# Side-chain swaps in a minibinder against a Nitrososphaeria radical SAM domain protein

The target was a radical SAM domain protein from Nitrososphaeria, possibly a single domain of it. Its site was a largely hydrophobic surface of helices, a short strand and adjoining loops.

Target sequence: MQKILNDNHWFPAATIIIGWPDETPDDVQYTIDMMSDFREMNFRGLVAPLLYQDFSEKNSMHFGNLNEAQFTLFWKCWENNLRVINDIIPIILRNKTYGPPMKVFMYGILKAGTWAIMRYLRGLCKDLFNGRTPDEIIDKYARSRSISAPKIQTKKL

Starting binder, 75 residues: DDDLDFILSFLEKFIDNIDDLGISESSKEELKQGIDSLKKAVEKGKKDGKPDGVFEQLFIFFFKIVMIILQDANQ

Helix 3 of the binder lay across target Leu46, Phe63, Trp78 and Ile109, while helix 1 met target Phe105. All structures and binding outcomes here were predicted by computer, and none was measured. Each mutant was built on and compared with the best design so far, called the template. Swaps always refer to the binder.

(1) With p.Phe59Met in the sequence, predicted affinity was much higher. In helix 3, Phe59 had rested on target Trp78; methionine kept that contact and also reached target Phe74. Its flexible chain probably fitted this aromatic pocket better than a rigid ring. This mutant became the template.

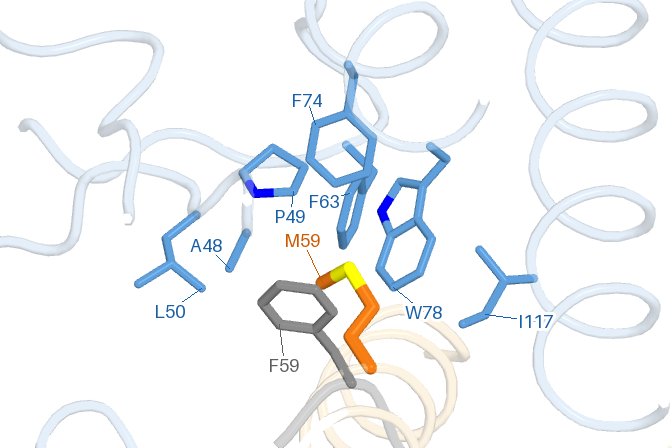
The p.Phe59Met swap near target Phe74 and Trp78, with the old side chain gray, the new one orange and target residues blue. Dashes in these pictures mark polar contacts in a single prediction; the text counts only contacts that most of the models share.

(2) Applying p.Gln71Asn yielded a binder predicted to be about equivalent to the template. Neither amide made a steady target contact from this helix 3 position, so shortening it apparently mattered little. The template was retained.

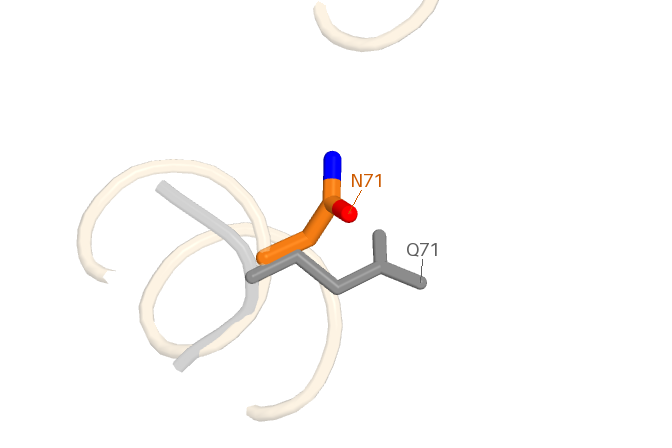
The p.Gln71Asn swap, with no target residue close enough to draw.

(3) For p.Phe10Val with p.Leu11Phe, predicted binding was higher. In helix 1, Val10 met target Ile109 and Ala112, where Phe10 had no steady contact in the template, while Phe11 gave up the contacts of Leu11 with target Phe105 and Ile109. The pose shifted, bringing binder Asp3 into a salt bridge with target Arg119, and binder Asp3 and Leu4 against target Tyr120. This reseating may explain the gain, though neither swap was isolated. Both entered the template.

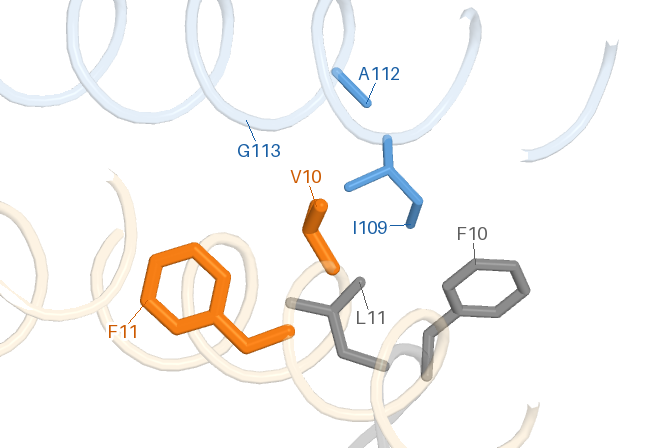
The p.Phe10Val and p.Leu11Phe swaps near target Ile109, Ala112 and Gly113, with the old binder laid onto the new pose.

(4) The pair p.Phe55Met and p.Phe62Leu lowered predicted affinity. In helix 3, Met55 lost target Phe74 and Leu121. Leu62 kept target Gly113 and Thr114 but lost Trp78, Ile85, Leu110 and Ile117. Thinner packing in this pose was a plausible cause, and the pair was dropped.

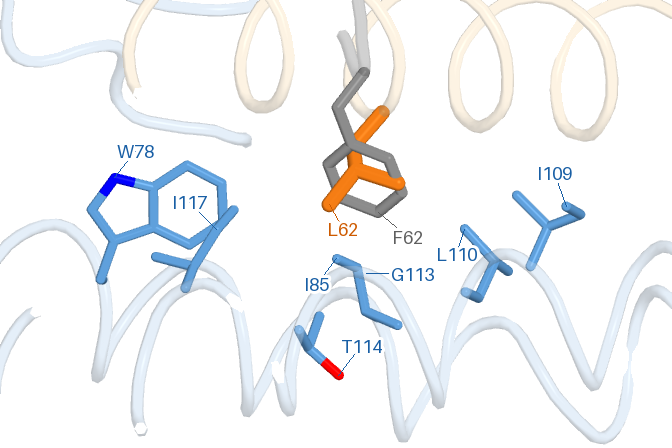
The p.Phe62Leu swap among target Trp78, Leu110, Gly113 and Thr114.

(5) On its own, p.Phe62Met destabilized the modelled complex. Methionine retained only target Leu110 and Gly113, the pose shifted, and binder Asp3 and Leu4 left target Tyr120. Losing the ring's contacts, including target Trp78, probably contributed. The template stood.

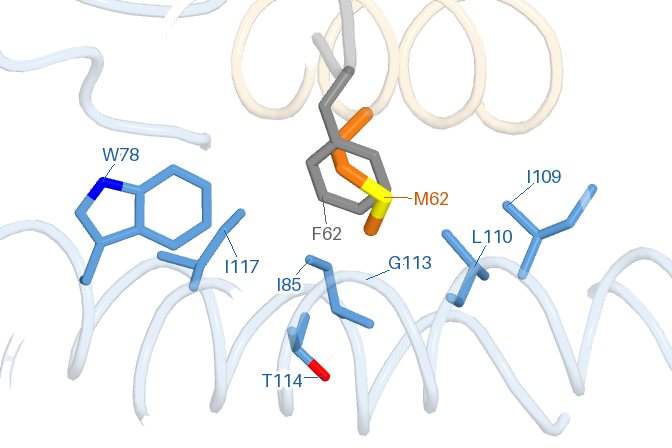
The p.Phe62Met swap among target Trp78, Leu110 and Gly113.

(6) With p.Ile7Tyr and p.Met59Tyr, predicted affinity was much lower. In helix 1, Tyr7 kept target Ala116 but lost Ile117. Tyr59 hydrogen-bonded to the backbone of target Pro49 and touched Leu50 and Trp78, but lost Phe74 and Ile117. Either ring may have been too bulky, and the new hydrogen bond evidently did not compensate. Neither swap was kept.

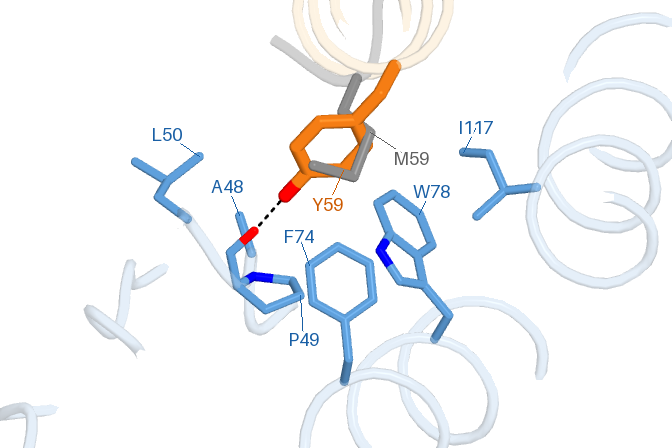
The p.Met59Tyr swap near target Pro49, Leu50, Phe74 and Trp78.

(7) Applying p.Asp3Phe yielded a far looser binder in the prediction. Near the start of helix 1, the ring lay against target Trp115, Ala116 and Arg119, replacing the salt bridge to Arg119 and the contact with Tyr120. Binder Leu4, Phe6 and Ile7 also lost contacts, suggesting that its bulk unseated this end of the helix. Asp3 stayed.

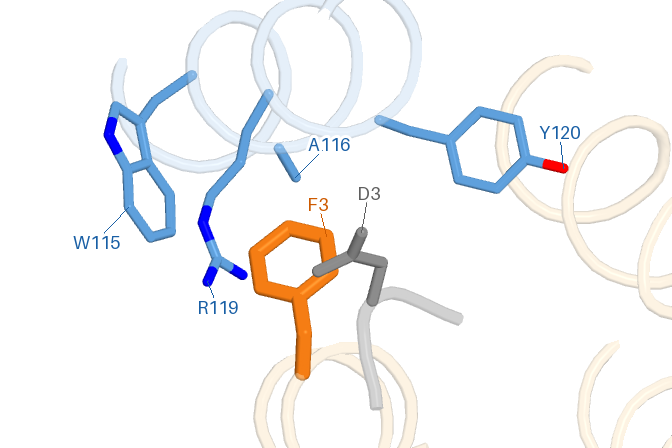
The p.Asp3Phe swap beside target Trp115, Ala116, Arg119 and Tyr120.

(8) For p.Lys13Tyr with p.Asn17Tyr, predicted binding was much lower. In helix 1, Lys13 had grazed target Phe105 and Ile109, and Asn17 had rested on Phe105. Tyr13 found no steady partner and Tyr17 only brushed Phe105, while binder Asp3, Phe6 and Ile7 lost contacts. The rings seemed to disturb the helix while adding little packing, and both were discarded.

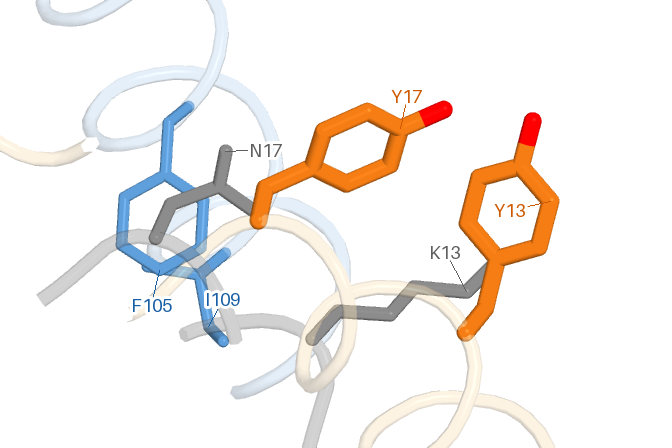
The p.Lys13Tyr and p.Asn17Tyr swaps near target Phe105 and Ile109.

(9) The p.Ala73Met swap left predicted affinity about level. Near the end of helix 3, methionine kept target Ile92 and Tyr98 and added Ile91, but the backbone hydrogen bonds to target Asn95 and Tyr98 disappeared. Gains and losses may have cancelled, and the template was unchanged.

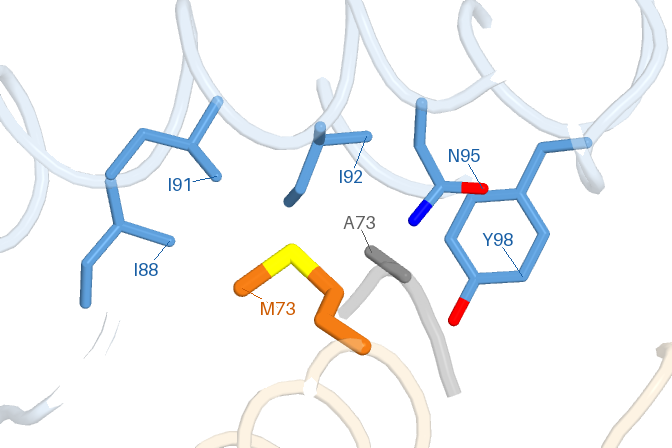
The p.Ala73Met swap near target Ile91, Ile92, Asn95 and Tyr98.

(10) Together, p.Ile7Asp and p.Phe14Trp strongly destabilized the modelled complex. Asp7 lost the contacts of isoleucine with target Ala116 and Ile117, a nonpolar patch ill suited to a charge. Further along helix 1, Trp14 kept target Phe105 but exchanged Ile109 for Met106. Either swap could have been responsible, and neither was kept.

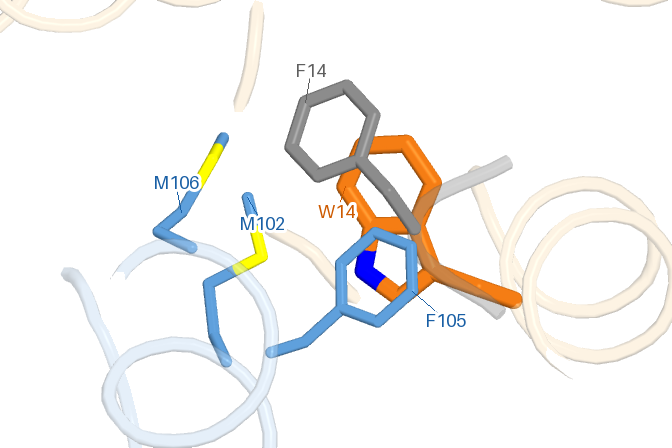
The p.Phe14Trp swap near target Met102, Phe105 and Met106, with the old binder laid onto the new pose.

(11) With p.Asn17Phe and p.Leu21Trp, predicted affinity was lower. Phe17 added target Pro101 and Met102 to its Phe105 contact, and Trp21 met target Met102 and Met106 as leucine had. At the other end of helix 1, however, binder Asp3, Leu4 and Phe6 lost contacts, perhaps because the added bulk tilted the helix. The template stood.

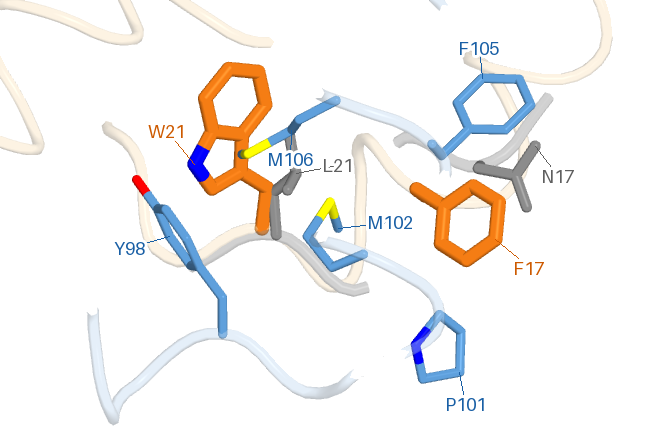
The p.Asn17Phe and p.Leu21Trp swaps near target Pro101, Met102, Phe105 and Met106.

(12) Applying p.Lys13Arg and p.Pro51Ala yielded a binder predicted to roughly match the template. Arg13 kept the positive charge and, like lysine, only grazed target Phe105. In helix 3, Ala51 brushed target Tyr120 as proline had. Both positions appeared peripheral, and the swaps were not adopted.

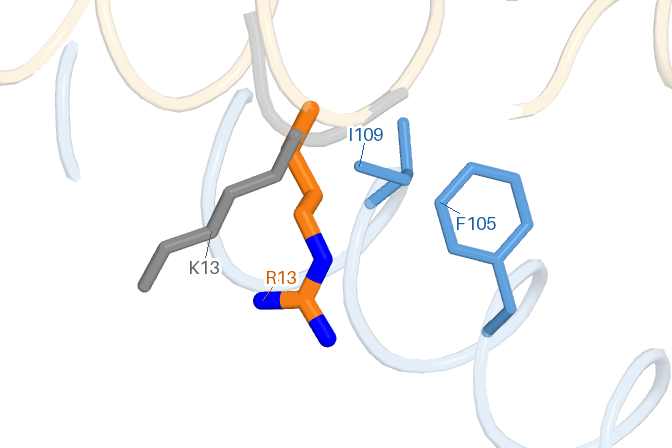
The p.Lys13Arg swap near target Phe105 and Ile109.

(13) For p.Asn17Asp with p.Glu56Ser, predicted binding was about steady. Asp17 lost target Phe105. In helix 3, Ser56 lost the hydrogen bond to the backbone of target Leu51 and only skimmed Leu50. New contacts, including a hydrogen bond from binder Asp52 to target His62, may have offset these losses. The template was retained.

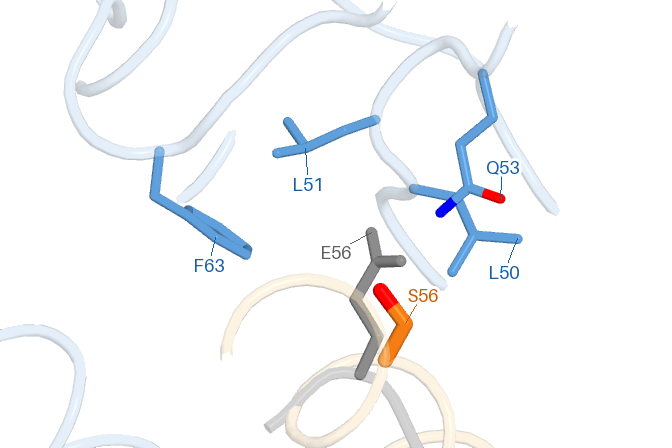
The p.Glu56Ser swap near target Leu50 and Leu51.

(14) The p.Asp3Pro swap raised predicted affinity. Proline kept the contact with target Tyr120 without the salt bridge to Arg119, so that bridge was dispensable. Proline is compact and often suits the first turn of a helix, which may explain why it fared differently from phenylalanine; the contacts alone did not account for the gain. This mutant became the template.

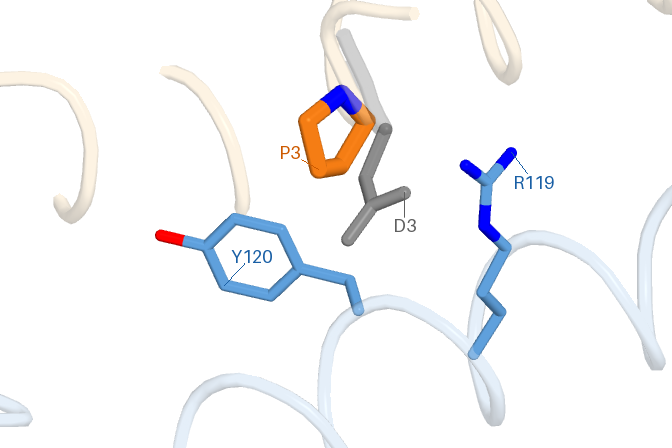
The p.Asp3Pro swap beside target Arg119 and Tyr120.

(15) Introducing p.Ile60Asn left the modelled complex about as stable as before. In helix 3, Ile60 had leaned on target Leu50, which the polar asparagine hardly reached. That contact apparently contributed little, and the template was unchanged.

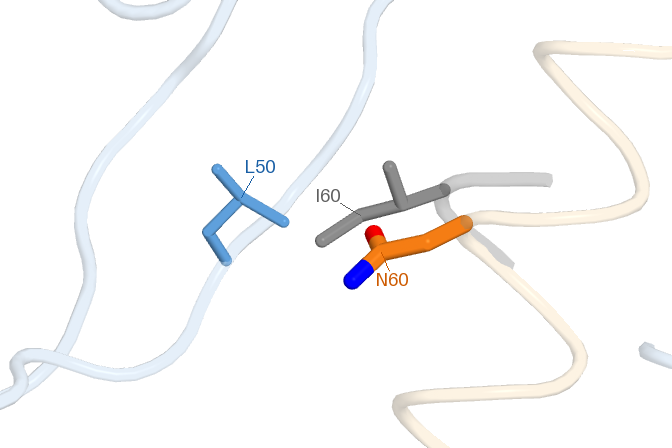
The p.Ile60Asn swap beside target Leu50.

(16) With p.Phe55Met alone, predicted affinity was lower. Methionine kept target Tyr120 but lost Phe63, Ile117 and Leu121, and binder Pro3 and Leu4 left Tyr120. The flexible chain seemed to support this corner poorly, consistent with mutant 4. Phe55 stayed.

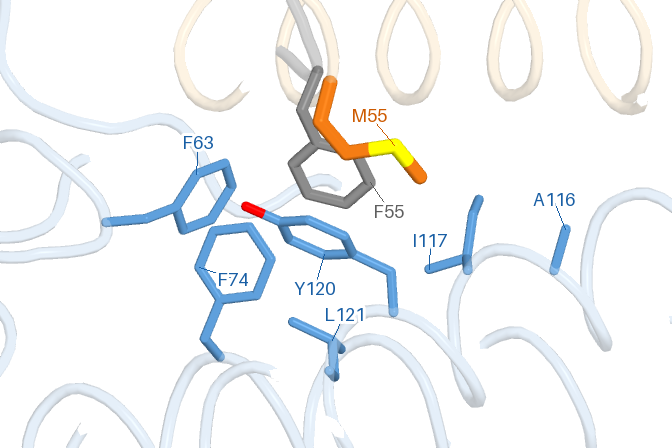
The p.Phe55Met swap among target Phe63, Ile117, Tyr120 and Leu121.

(17) Applying p.Ile69Trp yielded a looser binder in the prediction. In helix 3, tryptophan added target Ile92 and Ile109 to the existing Met106 and Leu110 contacts, but binder Met59, Val66 and Ala73 each lost a partner. The large ring may have crowded its neighbours out of position, and it was not kept.

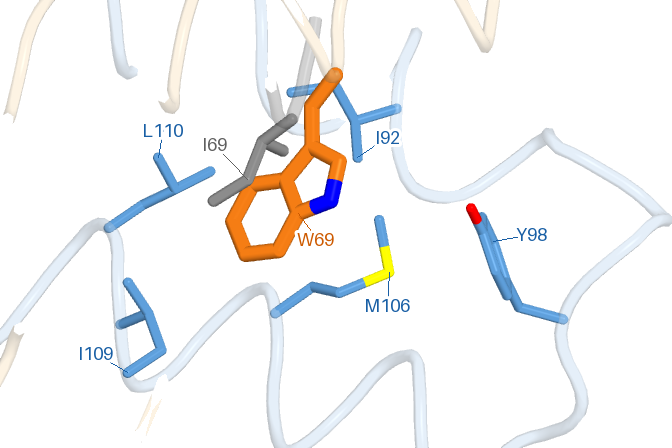
The p.Ile69Trp swap among target Ile92, Met106, Ile109 and Leu110.

(18) For p.Phe55Val with p.Phe62Leu, predicted binding was higher. Val55 held target Phe63 and Tyr120 while giving up Ile117 and Leu121. Leu62 kept target Trp78, Leu110, Gly113 and Thr114, and traded Ile117 for Ile109. The pose shifted, and binder Pro3 gained target Trp115 and Arg119. Leu62 had lost Trp78 when paired with Met55 in mutant 4, so its fit probably depended on its surroundings, which now included both Val55 and Pro3. Both swaps entered the template.

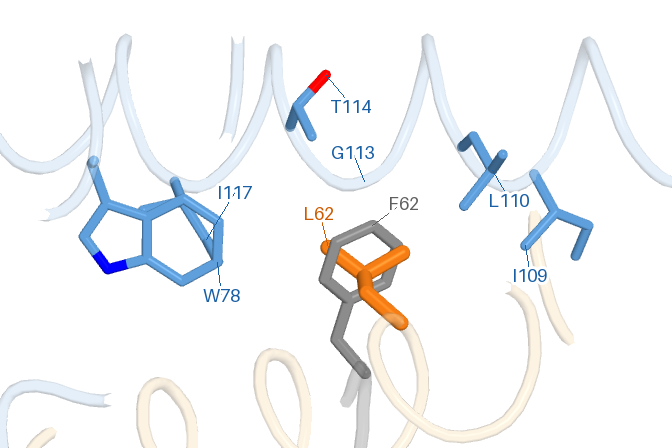
The p.Phe62Leu swap among target Trp78, Ile109, Leu110, Gly113 and Thr114.

(19) The pair p.Leu70Ala and p.Gln71Asn sharply lowered predicted affinity. Late in helix 3, Leu70 had nestled against target Leu5 and Ile88, whereas alanine only grazed target Trp10 and Ile88. Position 71 again made no steady contact. Since p.Gln71Asn alone had been neutral on an earlier template, loss of the leucine was the likelier cause. Neither swap was kept.

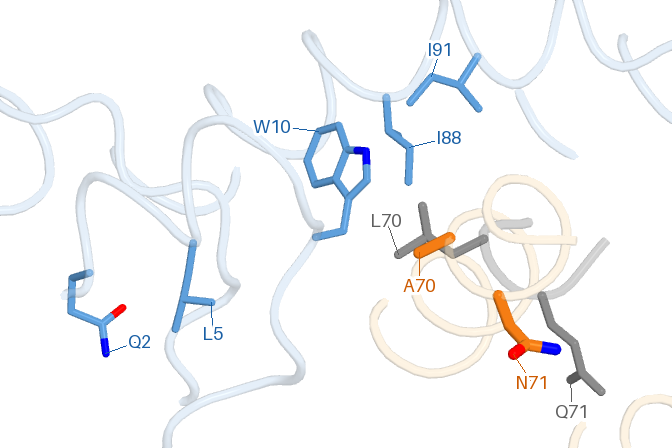
The p.Leu70Ala and p.Gln71Asn swaps near target Leu5, Trp10 and Ile88.

Mutant 18 was the best design overall, with a confidently modelled interface and predicted binding far above that of the starting binder. It carried p.Asp3Pro, p.Phe10Val, p.Leu11Phe, p.Phe55Val, p.Phe59Met and p.Phe62Leu.

Final binder: DDPLDFILSVFEKFIDNIDDLGISESSKEELKQGIDSLKKAVEKGKKDGKPDGVVEQLMIFLFKIVMIILQDANQ

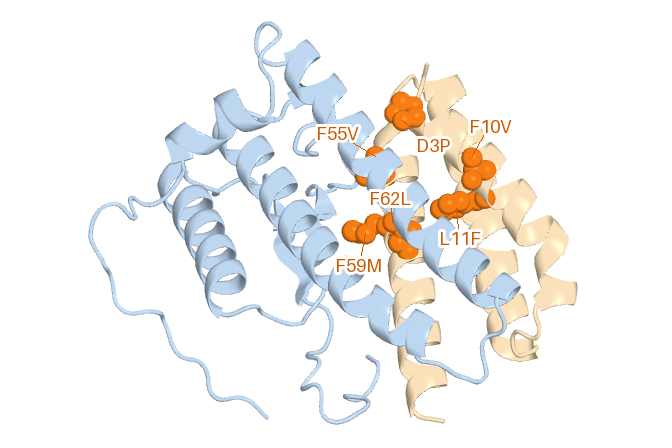
The whole final complex, with the target pale blue, the binder pale orange and side chains that differ from the start as orange spheres.

For this target, the predictions favored two helices bearing mostly medium-sized hydrophobic side chains. On binder helix 3, they favored flexible methionine at 59 beside target Trp78, isoleucine at 69 against target Met106 and Leu110, and leucine at 70 against target Leu5 and Ile88. Positions 55 and 62 were best treated as a pair, with valine facing target Phe63 and Tyr120 and leucine spanning target Trp78 to Thr114. Binder Phe63 and Asp72, never varied, supplied packing against target Leu46 and Ala48 and a hydrogen bond to target Tyr98, respectively.

On binder helix 1, the predictions favored compact proline at 3 against target Trp115 and Tyr120, and Val10 together with Phe11. The best design also retained Ile7 against target Ala116, and Phe14 and Leu21 around target Phe105. Modest changes at binder positions 13, 17, 51, 56, 60, 71 and 73 made little difference.

The predictions disfavored methionine at binder positions 55 or 62, and large rings at 3 or 69. On the less certain evidence of paired swaps, they also disfavored alanine at 70, a charge at 7, and added aromatic bulk at 7, 13, 14, 17, 21 or 59. Extra contacts from one large side chain often came with losses elsewhere, so the predictions favored side chains that let both helices stay seated.